Engineer: How does an antibody grip a site that is part loop and part strand, with greasy side chains scattered among charges and exposed backbone? That is the problem posed by the sulfurtransferase TusA from Pseudomonadota.

The target sequence is: MTTSILDISINHHLDTQGLICPEPVMMLHRTVRKADGGDIIEILATDPATTRDIPNFCRHLGHTLVHQETLNDAPTYRYLVKKKSA

The starting antibody Fv is: VH: QVQLVESGGGVVRPGRSLRLSCAASGFTVSDYIMNWVRQAPGKGLEWVAYIREKTGKQYYRDSVKGRFTISRDDSKNTLYLQMNSLRTEDTAVYYCARWGLKLDKNKAKLDVNNVWGLGTTVTVSS VL: DIVMTQSPLSLSVTPGEPASISCRSSQSVLDKNRLSLLDWYLQKPGHSPQLLIYLGSTRFSGVPDRFSGSGSGTEYTLKISRVEAEDVGVYYCMQIVQDPLTFGQGTKLEIK

Analyst: Every complex here is a computer model, and every outcome is a prediction drawn from one, not a measurement. Numbering runs sequentially along each chain, not by an antibody scheme. Binder residues are marked heavy or light, and all others are the target's.

Engineer: What comes of changing light isoleucine 96 to lysine?

Analyst: Predicted binding is unchanged, so the start remains the running best. Light Ile96 rests against target Ile5 and Leu6, whereas lysine only grazes Ile5, and heavy Leu103 loses Val66. The contacts don't explain why these losses are tolerated.

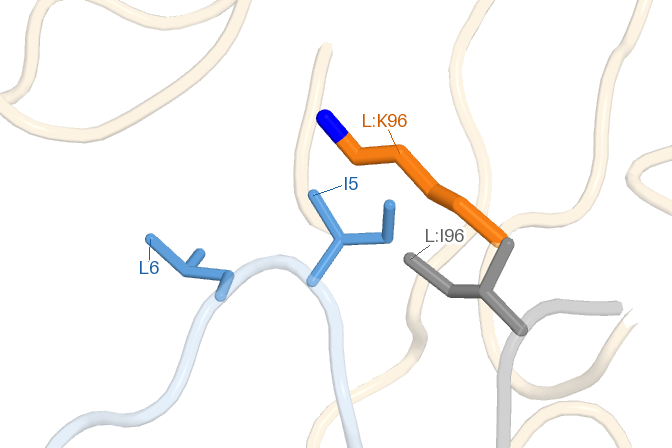
Light isoleucine 96 to lysine beside target Ile5 and Leu6, with the old side chain gray, the new one orange and target residues blue. These views use one predicted model apiece and draw its polar contacts as dashes; some don't hold up in repeat predictions, and the text doesn't count them.

Engineer: And light aspartate 99 to leucine?

Analyst: Expected affinity stays about level, and the replacement is not kept. Aspartate has no steady partner, while leucine meets target Thr3, as heavy Tyr59 now does. That packing apparently adds little.

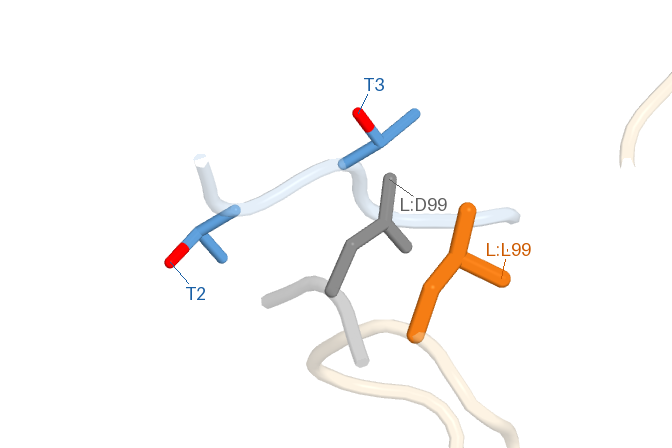
Light aspartate 99 to leucine, near target Thr2 and Thr3.

Engineer: What about light leucine 55 to arginine?

Analyst: This variant is predicted to bind more tightly and becomes the running best. Leucine simply leans on target His67. Arginine does too, but also hydrogen-bonds to it and to the Val66 backbone, so a long donor probably suits this strand. The pose shifts: light Thr58 loses its bond to His67, light Leu35 reaches His67, light Val97 pairs backbones with Thr3, and light Gln98 meets Met1.

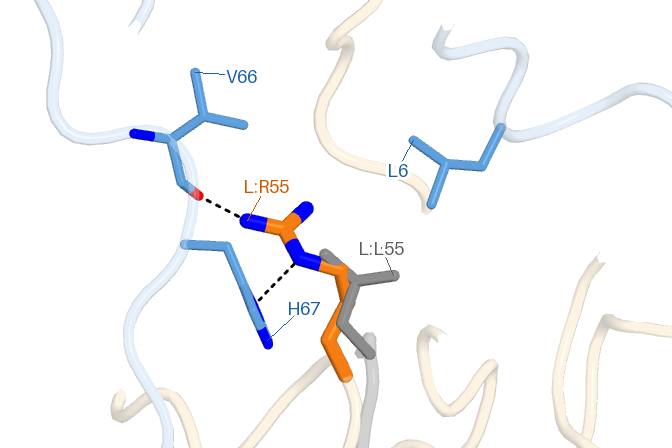
Light leucine 55 to arginine, with target Leu6, Val66 and His67.

Engineer: Suppose heavy arginine 52 goes to tyrosine and light valine 97 to isoleucine.

Analyst: Predicted binding is reduced, and neither is kept. Heavy Arg52's hydrogen bond to the target Ser4 backbone gives way to a faint touch on Ile5. Light Ile97 loses the backbone pairing with Thr3, and its neighbors let go of Met1. Either replacement could be responsible.

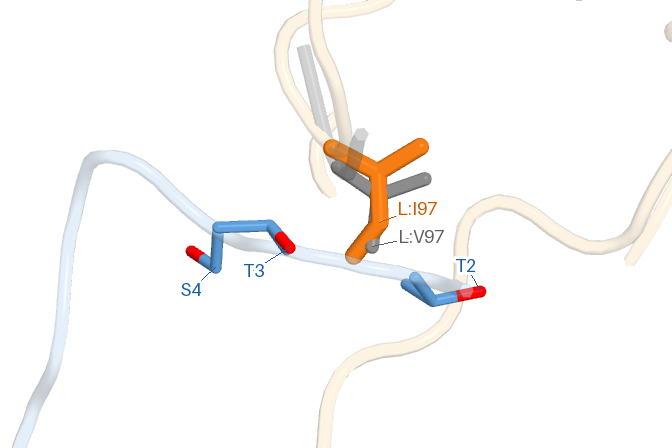
Light valine 97 to isoleucine, alongside target Thr2, Thr3 and Ser4.

Engineer: How about heavy lysine 105 to arginine with light aspartate 99 to leucine?

Analyst: The pair is expected to enhance affinity, and both carry forward. Light Leu99 keeps the backbone bond to target Met1 that aspartate makes in this pose and adds packing against Met1 and Thr3. Heavy Tyr59 also gains Met1. Heavy position 105 merely goes from brushing Lys82 to brushing Ser85. Leucine may help now that Met1 is within reach, though its effect isn't isolated.

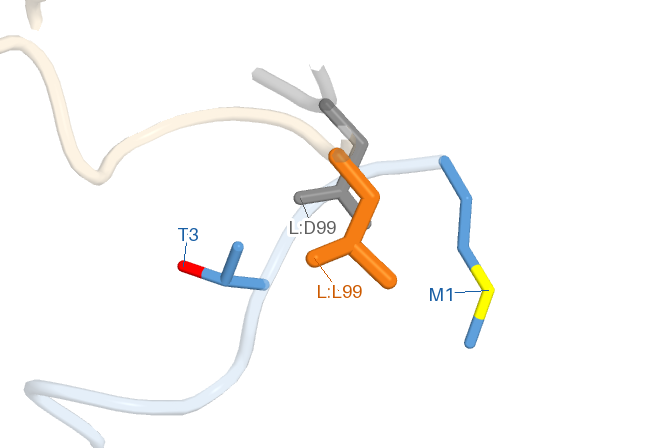
Light aspartate 99 to leucine, beside target Met1 and Thr3.

Engineer: Take heavy aspartate 104 to asparagine, plus light glutamine 98 to arginine.

Analyst: By the model, binding is about as likely as before, so the running best stands. Heavy Asn104 gives up a hydrogen bond to target Ser85, while light Arg98 retains Met1 and adds a bond to Thr2. The two may cancel, or neither may matter much.

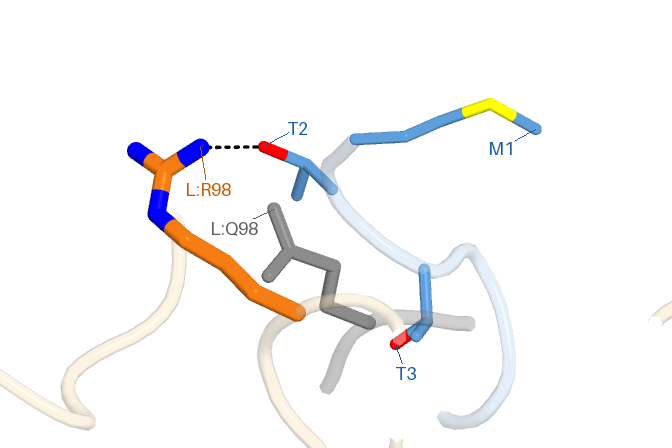
Light glutamine 98 to arginine, near target Met1, Thr2 and Thr3.

Engineer: What follows from heavy tyrosine 50 to valine and light asparagine 33 to serine?

Analyst: The model finds this variant far less likely to bind, and it is dropped. Heavy Tyr50 normally lies against target Ile5, while light Asn33 bonds to the Ile8 backbone, touches Ile10 and holds Arg78 through its own backbone. Shorter side chains plausibly fall short, but the variant has no reliable placement from which to tell.

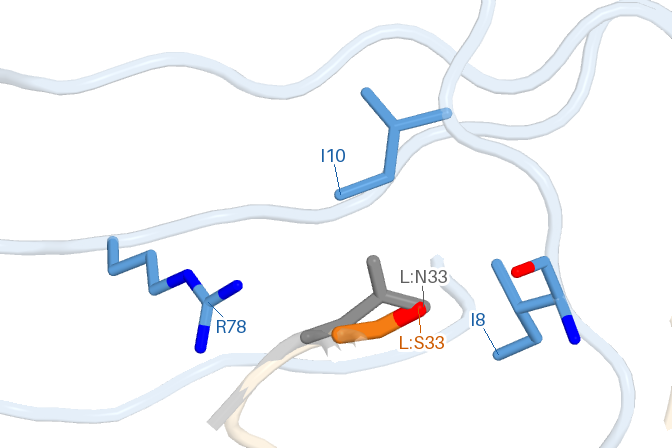
Light asparagine 33 to serine, overlaid on the earlier design's pose, with target Ile8, Ile10 and Arg78.

Engineer: And light leucine 37 to alanine together with light leucine 99 to valine?

Analyst: That combination is predicted to bind more weakly, so both leucines stay. Light Ala37 still touches target Leu6, but light Val99 keeps only Thr3, losing both its packing and its backbone bond with Met1. Heavy Tyr59 leaves Met1 too, suggesting a looser hold on the target's N-terminus.

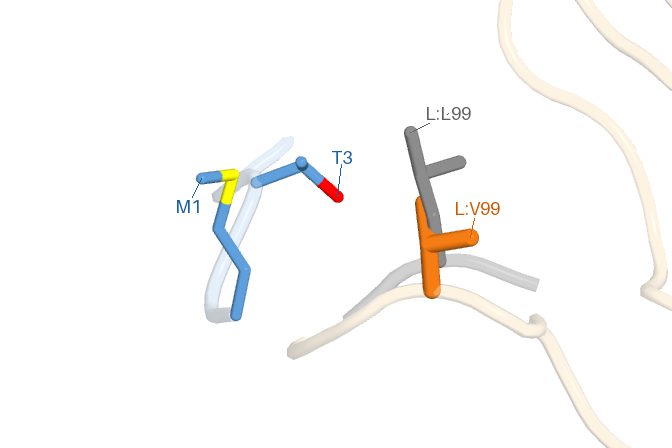
Light leucine 99 to valine, with target Met1 and Thr3.

Engineer: What does light leucine 35 to phenylalanine do?

Analyst: It is expected to reduce affinity sharply and is set aside. Leucine sits against target His67 and Leu80. The ring also reaches Leu6 and Arg78, but light Lys32 loses its salt bridge to Asp7, and light Arg55 its packing on His67. The extra bulk seems to displace useful neighbors.

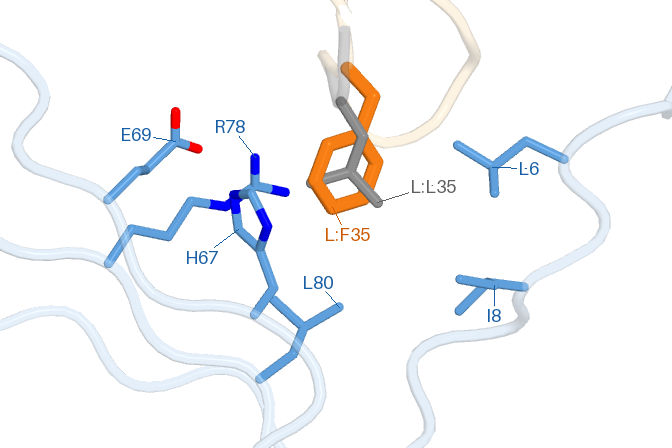
Light leucine 35 to phenylalanine, among target Leu6, His67, Arg78 and Leu80.

Engineer: Consider heavy arginine 105 to tyrosine with light arginine 55 to leucine.

Analyst: Predicted binding is greatly reduced, and both arginines remain. Light Leu55 still touches target His67, but its side chain cannot hydrogen-bond there or to Val66. Heavy position 105 trades a glancing contact with Ser85 for one with Thr64. The earlier single replacement at light 55 points to the lost bonds, though tyrosine may contribute.

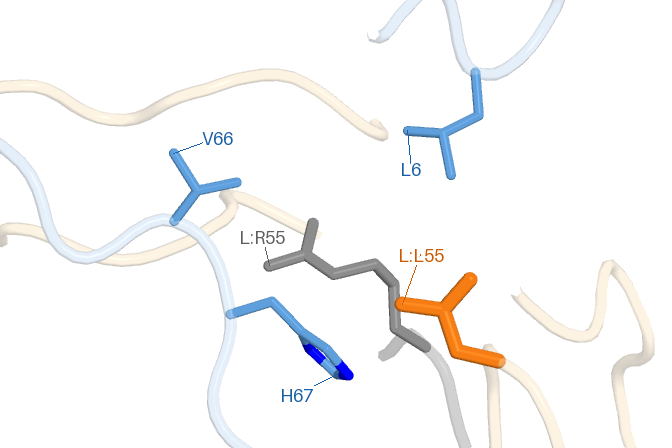
Light arginine 55 to leucine, beside target Leu6, Val66 and His67.

Engineer: What about light leucine 99 to valine alone?

Analyst: It is predicted to bind more weakly, so leucine stays. Valine loses target Met1 and hardly reaches Thr3, while light Ile96 and light Val97 lose their backbone bonds to Thr3. A short side chain that branches near the backbone appears ill suited to securing this segment.

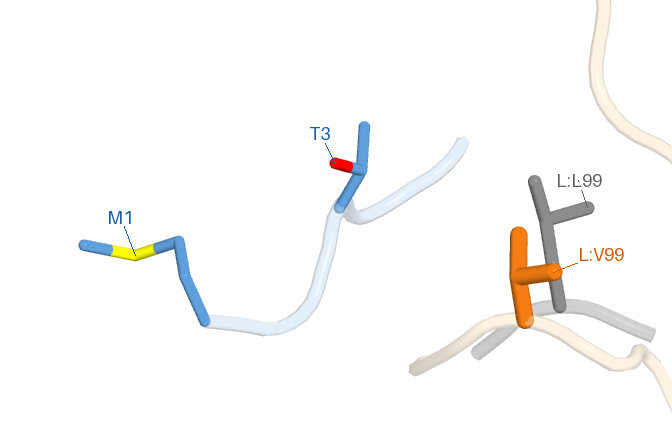
Light leucine 99 to valine, near target Met1 and Thr3.

Engineer: And heavy arginine 105 to serine with light glutamine 98 to isoleucine?

Analyst: Predicted binding is essentially unchanged, and neither carries forward. Heavy position 105 only skims target Ser85 either way. Light Ile98 has less contact with Met1 than glutamine does, while heavy Leu110 gains Leu6. Both replaced positions look peripheral.

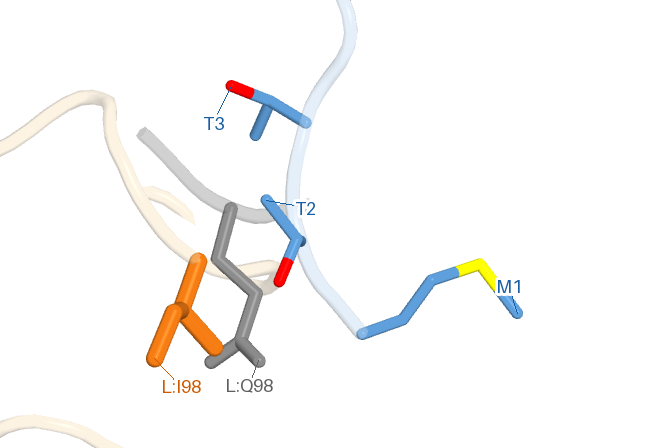
Light glutamine 98 to isoleucine, with target Met1, Thr2 and Thr3.

Engineer: How do heavy arginine 52 to phenylalanine and light leucine 99 to histidine fare?

Analyst: Predicted binding is improved, making this the running best. Heavy Phe52 exchanges a hydrogen bond to the target Ser4 backbone for packing against Ser4 and Ile5. Light His99 keeps Thr3 and the backbone pairing with Met1, and swaps packing on Met1 for another bond to its backbone. Light Leu35 also gains Leu6. Both a ring beside isoleucine and a polar group beside backbone make chemical sense, but the credit can't be divided.

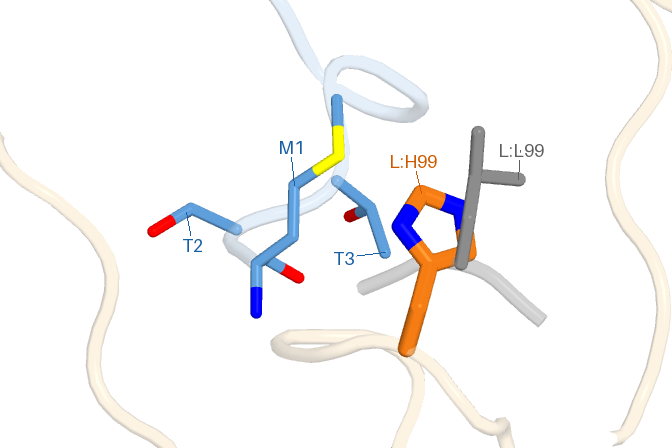
Light leucine 99 to histidine, alongside target Met1, Thr2 and Thr3.

Engineer: In this background, what does light leucine 35 to phenylalanine give?

Analyst: The variant is again predicted to bind much more weakly and is dropped. The ring adds target Ile8 and Arg78 to leucine's partners, yet light Arg55 once more loses its packing on His67. More contact need not mean a better fit.

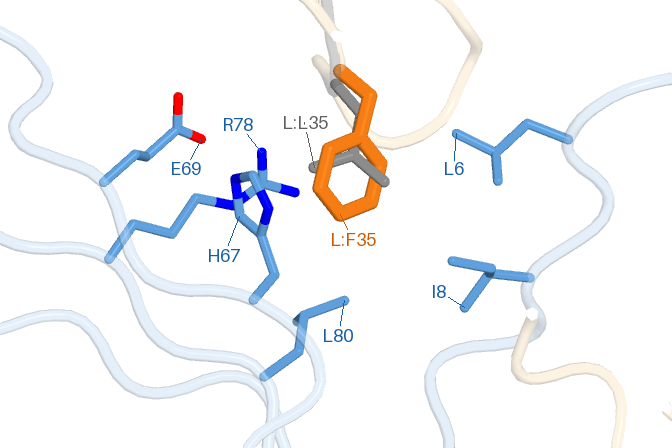
Light leucine 35 to phenylalanine, among target Leu6, Ile8, His67, Arg78 and Leu80.

Engineer: And light leucine 37 to alanine by itself?

Analyst: Binding becomes far less likely, by the model, so leucine is retained. It rests on target Leu6, and with alanine no dependable arrangement emerges. Lost hydrophobic support is plausible, but alanine keeps that contact in the earlier paired variant, so context probably matters.

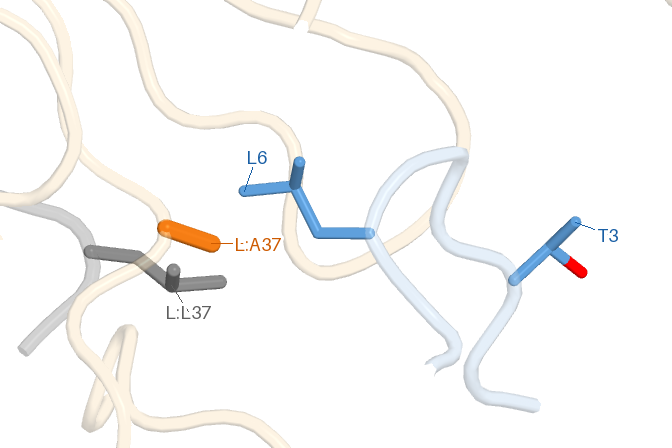
Light leucine 37 to alanine, near target Thr3 and Leu6.

Engineer: What about heavy leucine 101 to isoleucine?

Analyst: Expected affinity falls steeply, and the running best holds. Leucine nestles against target Leu6, whereas isoleucine finds no lasting partner. The two are equal in size, so the position of the branch is the likely cause.

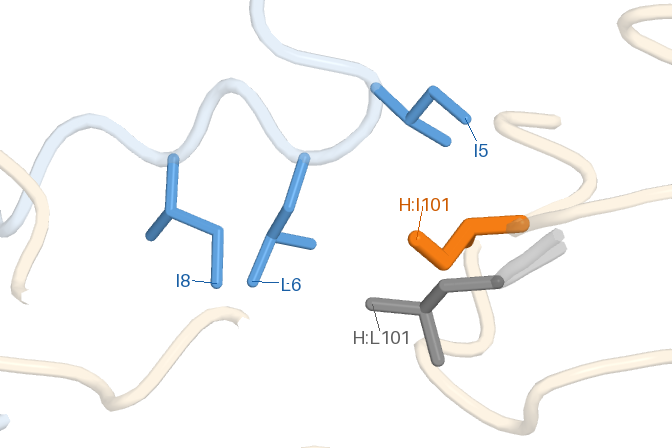
Heavy leucine 101 to isoleucine, with target Ile5, Leu6 and Ile8.

Engineer: Which design is best overall?

Analyst: The one carrying heavy Phe52, heavy Arg105, light Arg55 and light His99. It is predicted to bind far more tightly than the start, with a confidently modelled interface.

Its sequence is: VH: QVQLVESGGGVVRPGRSLRLSCAASGFTVSDYIMNWVRQAPGKGLEWVAYIFEKTGKQYYRDSVKGRFTISRDDSKNTLYLQMNSLRTEDTAVYYCARWGLKLDRNKAKLDVNNVWGLGTTVTVSS VL: DIVMTQSPLSLSVTPGEPASISCRSSQSVLDKNRLSLLDWYLQKPGHSPQLLIYRGSTRFSGVPDRFSGSGSGTEYTLKISRVEAEDVGVYYCMQIVQHPLTFGQGTKLEIK

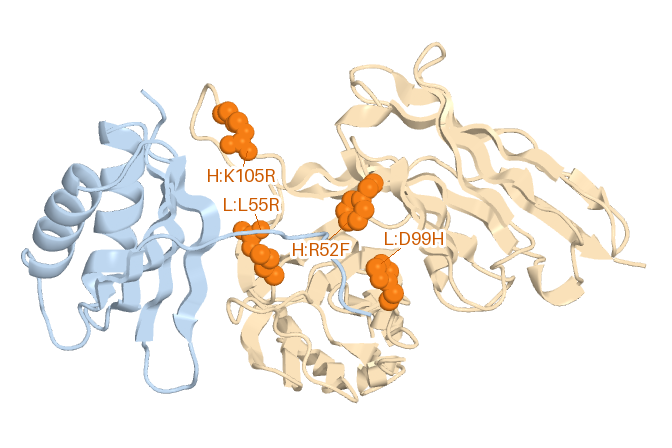
The whole final complex, with the target pale blue, the binder pale orange and side chains that differ from the start as orange spheres.

Engineer: So what does this target want from a binder?

Analyst: The predictions favor well-shaped hydrophobic packing on its N-terminal loop, flanked by hydrogen bonds to backbone. Aromatic heavy Tyr50 and heavy Phe52 cover target Ile5, while leucines at heavy 101, light 35 and light 37 surround Leu6. Light Arg55 supplies a long donor for Val66 and His67. Light position 99 does best with a residue that engages Met1 and Thr3, such as histidine or leucine. Light Lys32 and light Asn33 add polar links to Asp7 and the Ile8 backbone, though neither is varied alone.

The models disfavor phenylalanine's bulk at light 35, trimming light 37, shortening heavy 50 and light 33 together, removing the donor at light 55, and branching next to the backbone at heavy 101 or light 99.